# A helical minibinder against the phage-like element PBSX protein XkdM

The target is XkdM from Desulfosporosinus, possibly a single domain of it.

Target sequence: MANTLTVNGTALPEPQKITNNLYMIGDSKRNAAGTMNLQYIANKRKYNIQWGTMSASQLTTVISQLKSSTPQFSLTVLDPGLAGGSYTGTFYAGDLAYDDVKIDSFGNVVFNNIKIDLIEC

Starting design: DDEMEKLLDEMSDILDKIIRELGGFISDKQIKQATKALDAMRDAASRARESGSSELIAKVIESMKALIIILRDLYDDAQRKKEEEEESS

The predicted pose of the binder on its target:
């Protein structure tokens, strides 16, 4: 079984939605004529991760994976558009966000529409 | 002396500390969401106590302990932002 997101070798819960943002790091300068001269340095990735509903205990598990005392981690993301089928890099996590908190039919406190950004270093 | 009451007091103390000490470093949405989570937990505790179900009480206690961890993470994130802003000034 393949897991979409793996952090330091341990799977995260399967996300509802992932948005991949690939951005270029480059050096740009204007010459004396005002023309932009762009030099490519690197591409970096940012993944916007969204989960549906999580219990409080599921959410603390995600927090322990992403926001430990060592704030950087190895992230592997399945990406069938890549030759190897996945991408692995060093990432850090942005702030945790969620839309709503409620009590489910079993008495658990649950968090809805949980979002976090995973940002390549 | 009830374990649920003790945990509710701890959650309330953490959230109060965040608001008083770090209110400029968390959004109004984050405060609202944390307050809603605490309110949901108070309601869950009341319902569990009324039910008399030891199973439901145990589930609420588990959720309270997890929410404390979530609130501590919110505190740590806000504290980090405060420290970053002070270093860049």
């Amino acid at each position: 079984m393949a897991n979409t997101l793996t952090v330091n070798g341990t799977a995260l819960p399967e996300p509802q939605k992932i948005t991949n943002n690939l951005y270029m790091i480059g050096d740009s300068k204007r010459n004396a004529a005002g023309t932009m001269n762009l030099q490519y340095i690197a591409n970096k990735r940012k993944y916007n991760i969204q989960w549906g509903t999580m219990s409080a205990s599921q959410l603390t598990t995600v927090i322990s994976q992403l926001k430990s005392s060592t704030p950087q981690f190895s992230l592997t993301v399945l990406d069938p558009g890549l030759a190897g089928g996945s991408y692995t890099g060093t990432f850090y996590a942005g702030d945790l966000a969620y839309d709503d908190v409620k009590i489910d039919s079993f008495g658990n406190v649950v968090f809805n529409n949980i979002k976090i950004d995973l940002i390549e270093c | 002396d009830d374990e649920m009451e003790k945990l509710l007091d701890e959650m309330s103390d953490i959230l109060d500390k965040i608001i008083r000490e770090l209110g400029g470093f968390i959004s109004d949405k984050q405060i609202k969401q944390a307050t809603k989570a605490l309110d949901a937990m108070r309601d869950a505790a009341s319902r569990a106590r009324e039910s008399g179900s030891s199973e439901l009480i145990a589930k609420v206690i588990e959720s309270m302990k997890a929410l404390i961890i979530i609130l501590r993470d919110l505190y740590d994130d806000a504290q980090r932002k405060k420290e970053e802003e002070e270093e860049s000034s």

The 89-residue binder presents its second and third helices to the target. Helix 2 lies along the target's strands, with Q33 against Y98, A37 against V101 and F111, and A40 against I103. Helix 3 meets a target helix, where binder I70 nestles among A56, L59, T60 and the strand residue F111. Farther along, binder D73 and D77 form salt bridges with target K67, and binder K81 with target D95.

All structures and outcomes here come from prediction, and no binding was measured. Changes always name binder residues, and each design is compared with the parent sequence, the best one so far.

## 1. L15Q+D73T

For the binder carrying L15Q+D73T, predicted association with the target is favored over the starting design. Position 15, in helix 1, makes no lasting contact as either residue. T73 gives up the aspartate's salt bridge to target K67 but packs against I63, K67 and L96, and binder L74 gains target Y98. A small neutral residue plausibly suits this largely nonpolar patch, though neither change is tested alone. Both are carried forward.

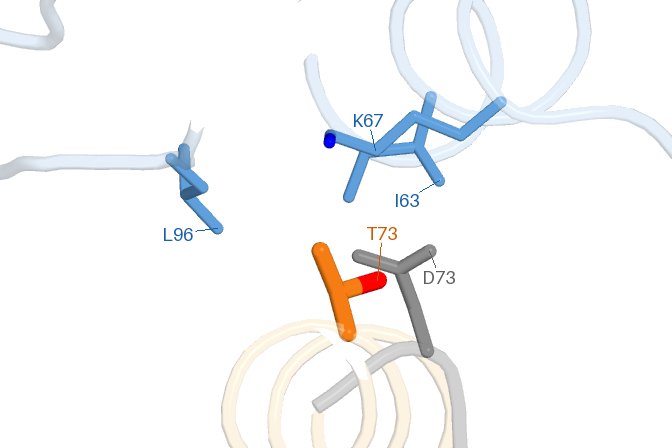
D73T beside target I63, K67 and L96, with the old side chain gray, the new one orange and target residues blue. These views use one predicted model apiece and draw its polar contacts as dashes; a bond that most other predictions lack is treated as absent in the text.

## 2. T73I

Should T73I be made, recognition of the target is predicted to deteriorate. Isoleucine keeps target I63 and K67 but loses L96, and binder L74 leaves target Y98. The larger side chain may fit less well despite being more hydrophobic. T73 stays.

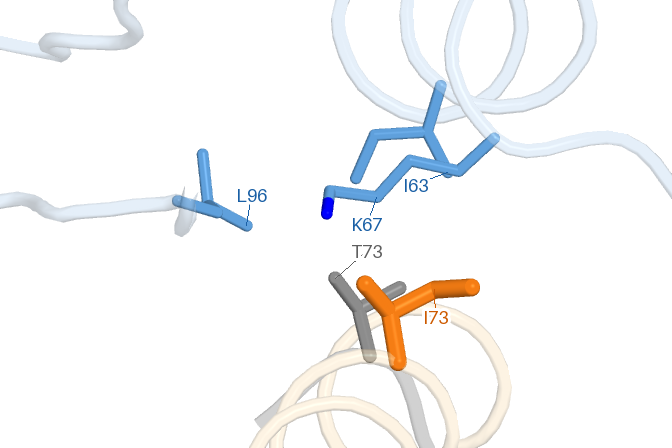
T73I with target I63, K67 and L96.

## 3. M41W

M41W gives a worse binder in the prediction. On helix 2, tryptophan keeps the methionine's contact with target I103 and adds V109, but a hydrogen bond from binder K59 to target N108 disappears. The ring may be awkward to accommodate, and M41 stays.

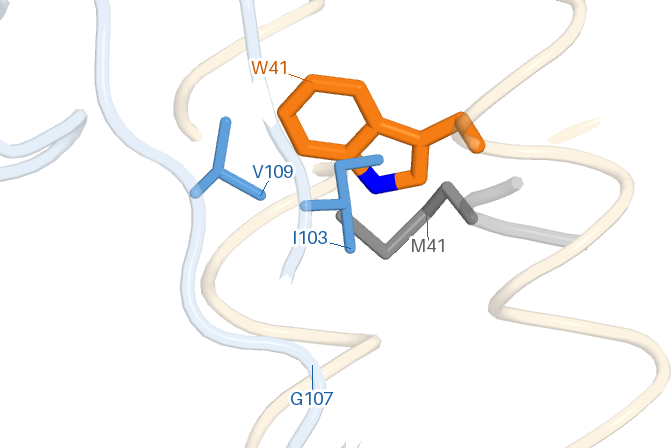
M41W with target I103, G107 and V109.

## 4. Q33N

The Q33N variant, modelled with the target, appears to bind more strongly. In the parent sequence Q33 rests against target D100. Asparagine, one methylene shorter, packs on Y98 and hydrogen-bonds to the D99 backbone. Binder Q30 also gains target Y98, while binder K36 gains a salt bridge to D100 and a hydrogen bond to the V101 backbone. The shorter amide seems to seat helix 2 better along the strand. Q33N joins the parent sequence.

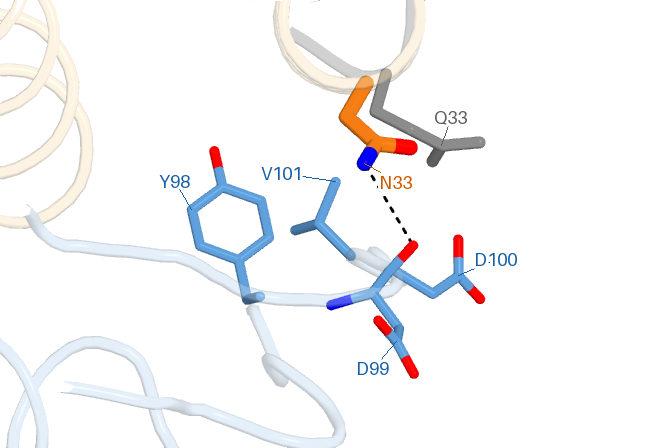
Q33N with target Y98, D99, D100 and V101.

## 5. T73L

With T73L, predicted association is strongly disfavored relative to the parent sequence. Like isoleucine, leucine touches target I63 and K67 but misses L96. Binder Q30 loses target Y98 and binder K36 its backbone hydrogen bond, so the extra bulk may disturb helix 2 as well. T73 stays.

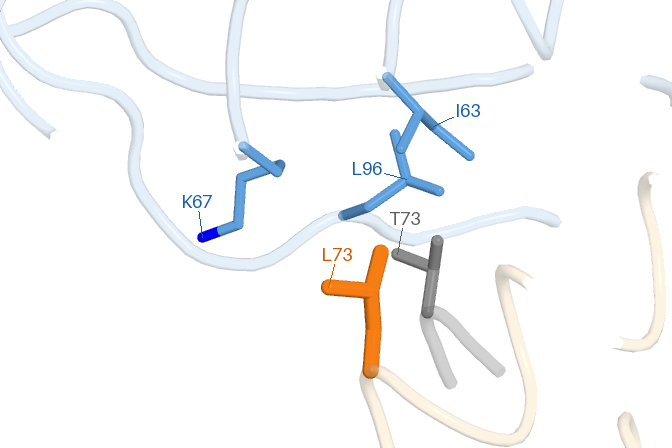
T73L with target I63, K67 and L96.

## 6. K36R+A44Y

If K36R+A44Y is introduced, recognition is expected to weaken. Arginine reproduces the lysine's links to target D100 and V101. Where A44 only grazed target G107, tyrosine packs on F106 and G107 and hydrogen-bonds to the G107 backbone. Earlier in helix 2, however, K29 loses its salt bridge to target D99, and Q30 and N33 lose Y98. Gains at one end may cost the other, but the two changes cannot be separated. Neither is kept.

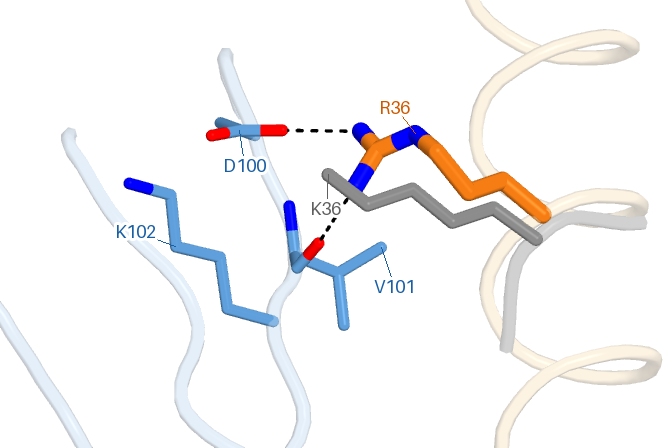
K36R with target D100, V101 and K102.

## 7. D77Q

D77Q comes out as a weaker predicted binder. Binder D77 forms a salt bridge with target K67 and a hydrogen bond to the L96 backbone, while lying close to the like-charged D95. Glutamine removes that repulsion and keeps the hydrogen bond, but gives up the salt bridge, and helix 2 loses contacts with target Y98 and D100. The aspartate seems worth its acidic neighbor, and stays.

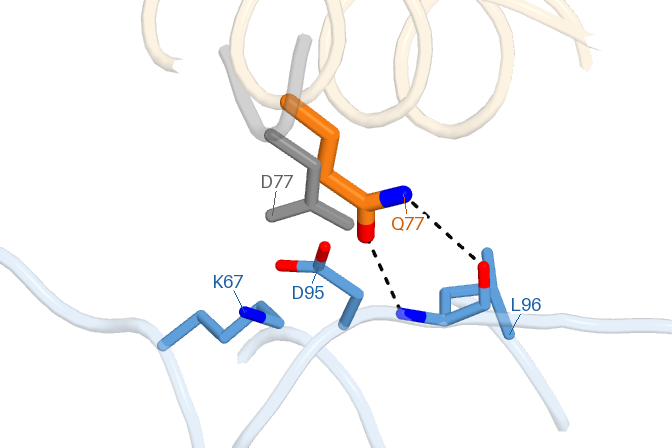
D77Q with target K67, D95 and L96.

## 8. L67N

Modelled in the complex, the L67N variant looks like a stronger binder. Leucine at this helix 3 position only brushes target F111, and asparagine makes similarly faint contact with A56, V109 and F111. Elsewhere, binder N33 gains target D100 and a hydrogen bond to the V101 backbone, while binder K36 loses its salt bridge and packs on V101. The local contacts do not explain the gain, which may be indirect. L67N is carried forward.

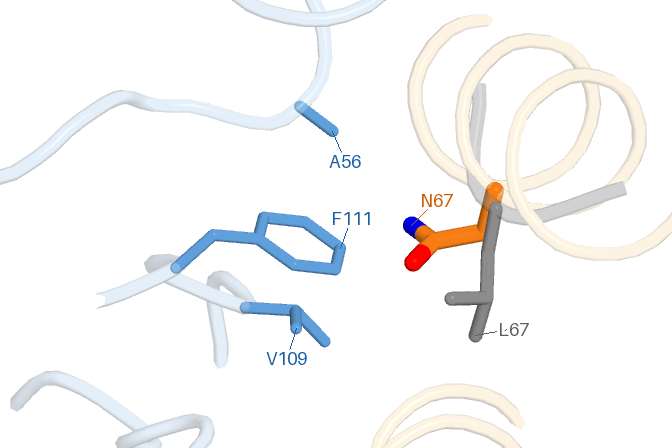
L67N with target A56, V109 and F111.

## 9. N67Y+D77N

For the binder carrying N67Y+D77N, computed association is far less favorable than for the parent sequence. Tyrosine reaches target Y98, V101 and F111 and hydrogen-bonds to Y98. N77 keeps only a contact with target D95, losing both the salt bridge and the backbone hydrogen bond. The binder shifts on the target. Added bulk, lost charge or both could be responsible, and neither change is kept.

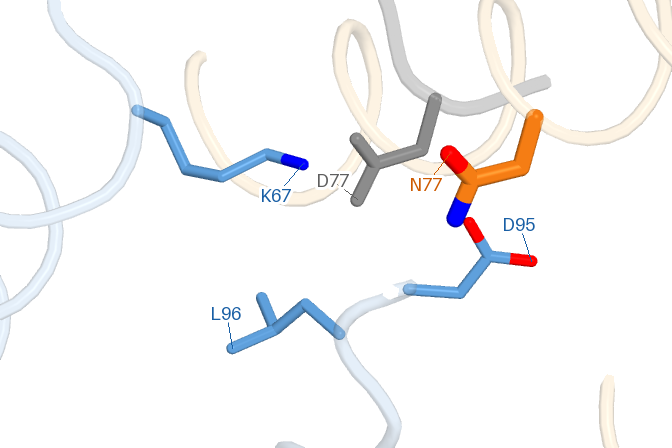
D77N with target K67, D95 and L96.

## 10. N33V

Should N33V be made, predicted recognition declines. Valine packs against target Y98, D99 and D100, but its side chain cannot replace the asparagine's hydrogen bonds to the D99 and V101 backbone. Given that glutamine also did less well, the site appears to favor both an amide and a short reach. N33 stays.

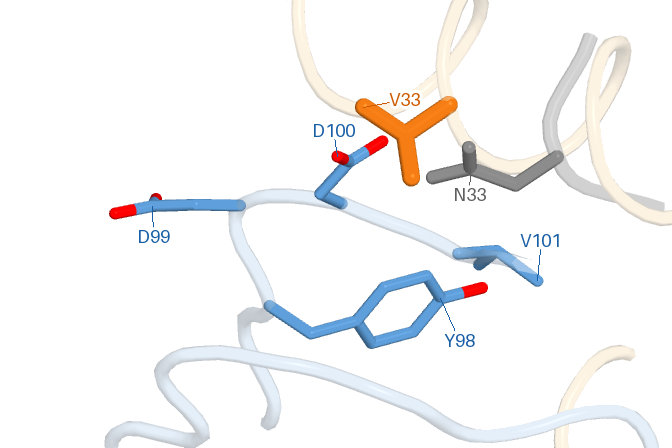
N33V with target Y98, D99, D100 and V101.

## 11. D16V

D16V brings essentially no change in predicted binding. Neither residue makes lasting target contact from helix 1, which probably explains why losing the charge matters little. The parent sequence stands.

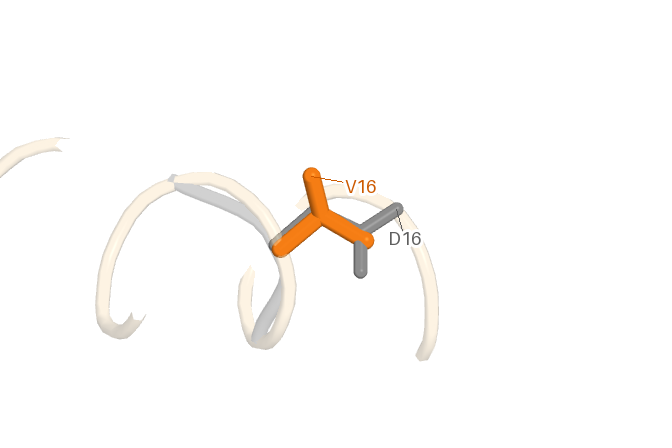
D16V, with no target residue near enough to draw.

## 12. E5Y

The modelled E5Y variant seems no different as a binder. This helix 1 position also stays clear of the target, whether it holds an acid or an aromatic ring. E5 is retained.

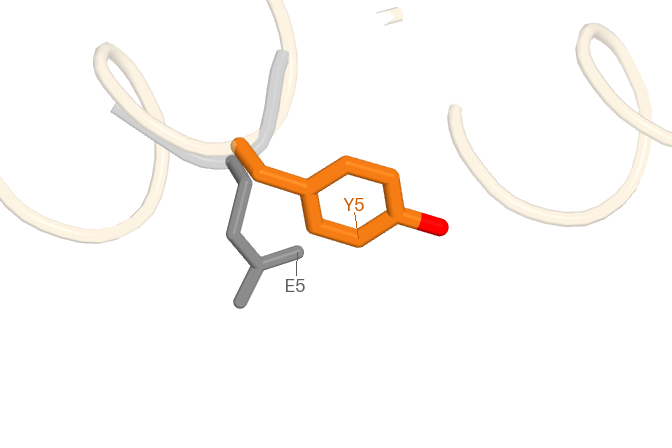
E5Y, with no target residue close enough to show.

## 13. A40K

With A40K, predicted association is disfavored relative to the parent sequence. Lysine still packs on target I103, but binder N33 loses its hydrogen bond to V101 and binder A37 loses V109. A long, charged side chain facing a hydrophobic residue may unsettle helix 2. A40 stays.

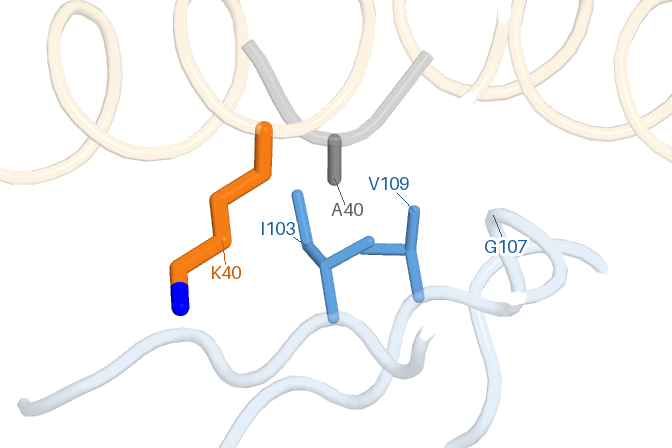
A40K with target I103, G107 and V109.

## 14. A37F

If A37F is made, recognition is predicted to deteriorate sharply. The alanine touches only target V109, whereas phenylalanine reaches Y98, V101, V109 and F111. Yet binder N33 again loses its hydrogen bond to V101. The ring matches the surface chemically but probably takes up room that helix 2 needs to sit properly. A37 stays.

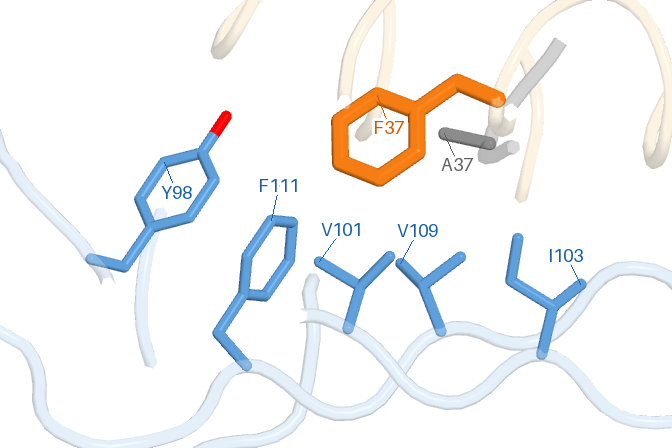
A37F with target Y98, V101, I103, V109 and F111.

## 15. N67D

N67D yields a poorer binder in the model. Aspartate is nearly the same shape as asparagine but keeps only the faint contact with target F111, and the hydrogen bond from binder N33 to target V101 disappears. A charge may be costly beside this nonpolar patch. N67 stays.

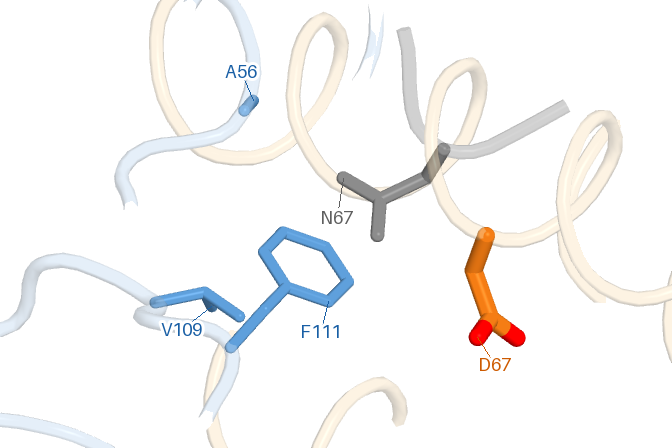
N67D with target A56, V109 and F111.

## 16. L74F

The L74F variant, modelled with the target, appears to be a much weaker binder. Phenylalanine touches the same target residues as leucine, L96 and Y98, while binder Q30 loses Y98 and binder N33 loses D100 and its hydrogen bond to V101. The ring may crowd Y98, which both binder helices contact. L74 stays.

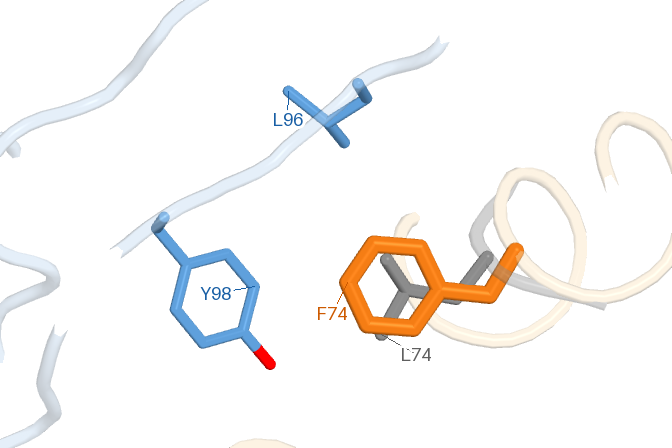
L74F with target L96 and Y98.

## 17. D77L

For the binder carrying D77L, predicted association is heavily disfavored. The model finds no reliable placement, so there are no new contacts to read. A leucine side chain can neither pair with target K67 nor hydrogen-bond to the L96 backbone, which may be why the loss exceeds that with glutamine. D77 stays.

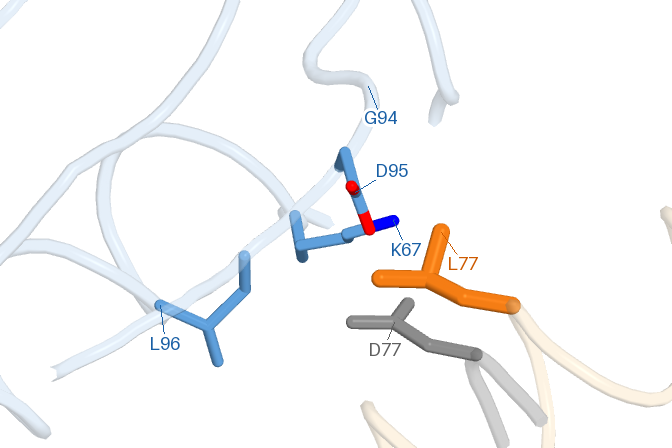
D77L with target K67, G94, D95 and L96.

## 18. T73L

Should T73L be made in the parent sequence that now includes N67, predicted recognition again falls steeply. Leucine holds only target K67, losing I63 and L96. The binder shifts, and helix 2 loses contacts with target Y98, D99 and D100. Leucine seems to fit poorly in either background, and T73 stays.

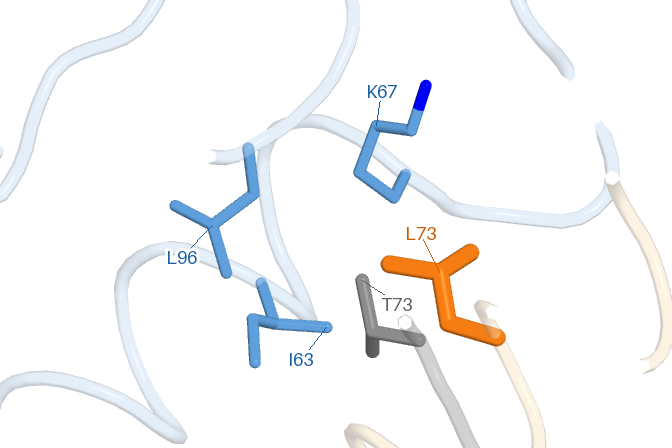
T73L with target I63, K67 and L96.

## The best design

Design 8 is the best overall, carrying L15Q+Q33N+L67N+D73T. Its predicted binding is far better than that of the starting design, and its interface is modelled with confidence.

Final sequence: DDEMEKLLDEMSDIQDKIIRELGGFISDKQIKNATKALDAMRDAASRARESGSSELIAKVIESMKANIIILRTLYDDAQRKKEEEEESS

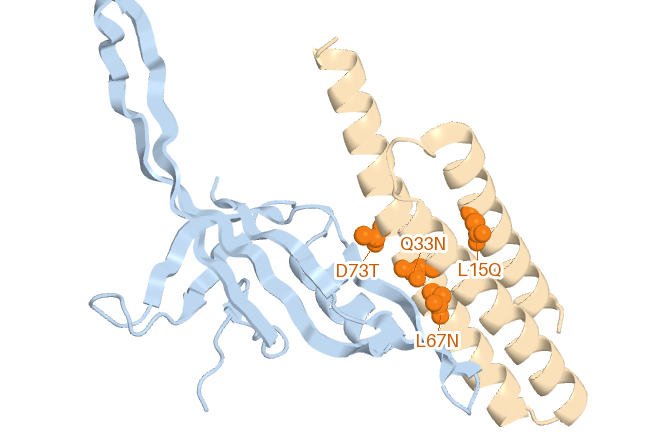
The final complex, with the target pale blue, the binder pale orange and side chains that differ from the start as orange spheres.

## What this target wants

Along helix 2, the predictions favor a short amide at 33, where asparagine hydrogen-bonds to the backbone of target D99 and V101, with binder K29, Q30 and K36 lining the same strand. Alanine is favored at 37 and 40, opposite target V109 and I103.

On helix 3, they favor a compact threonine at 73 against target I63, K67 and L96, and leucine at 74 against L96 and Y98. Aspartate is preferred at 77, where it engages target K67 and the L96 backbone. At binder position 67, asparagine does better than leucine or aspartate. Binder A66, I69 and I70 pack on the target helix, and R80 and K81 pair with target D95, though none of these is varied.

The predictions argue against aromatic bulk at 37, 41 and 74, lysine at 40, valine at 33, larger hydrophobic residues at 73 and removing the charge at 77. The changes at 5 and 16 make little difference. Extra contacts from one large side chain are a poor guide here, since they often come with losses along the target strand from Y98 to V101.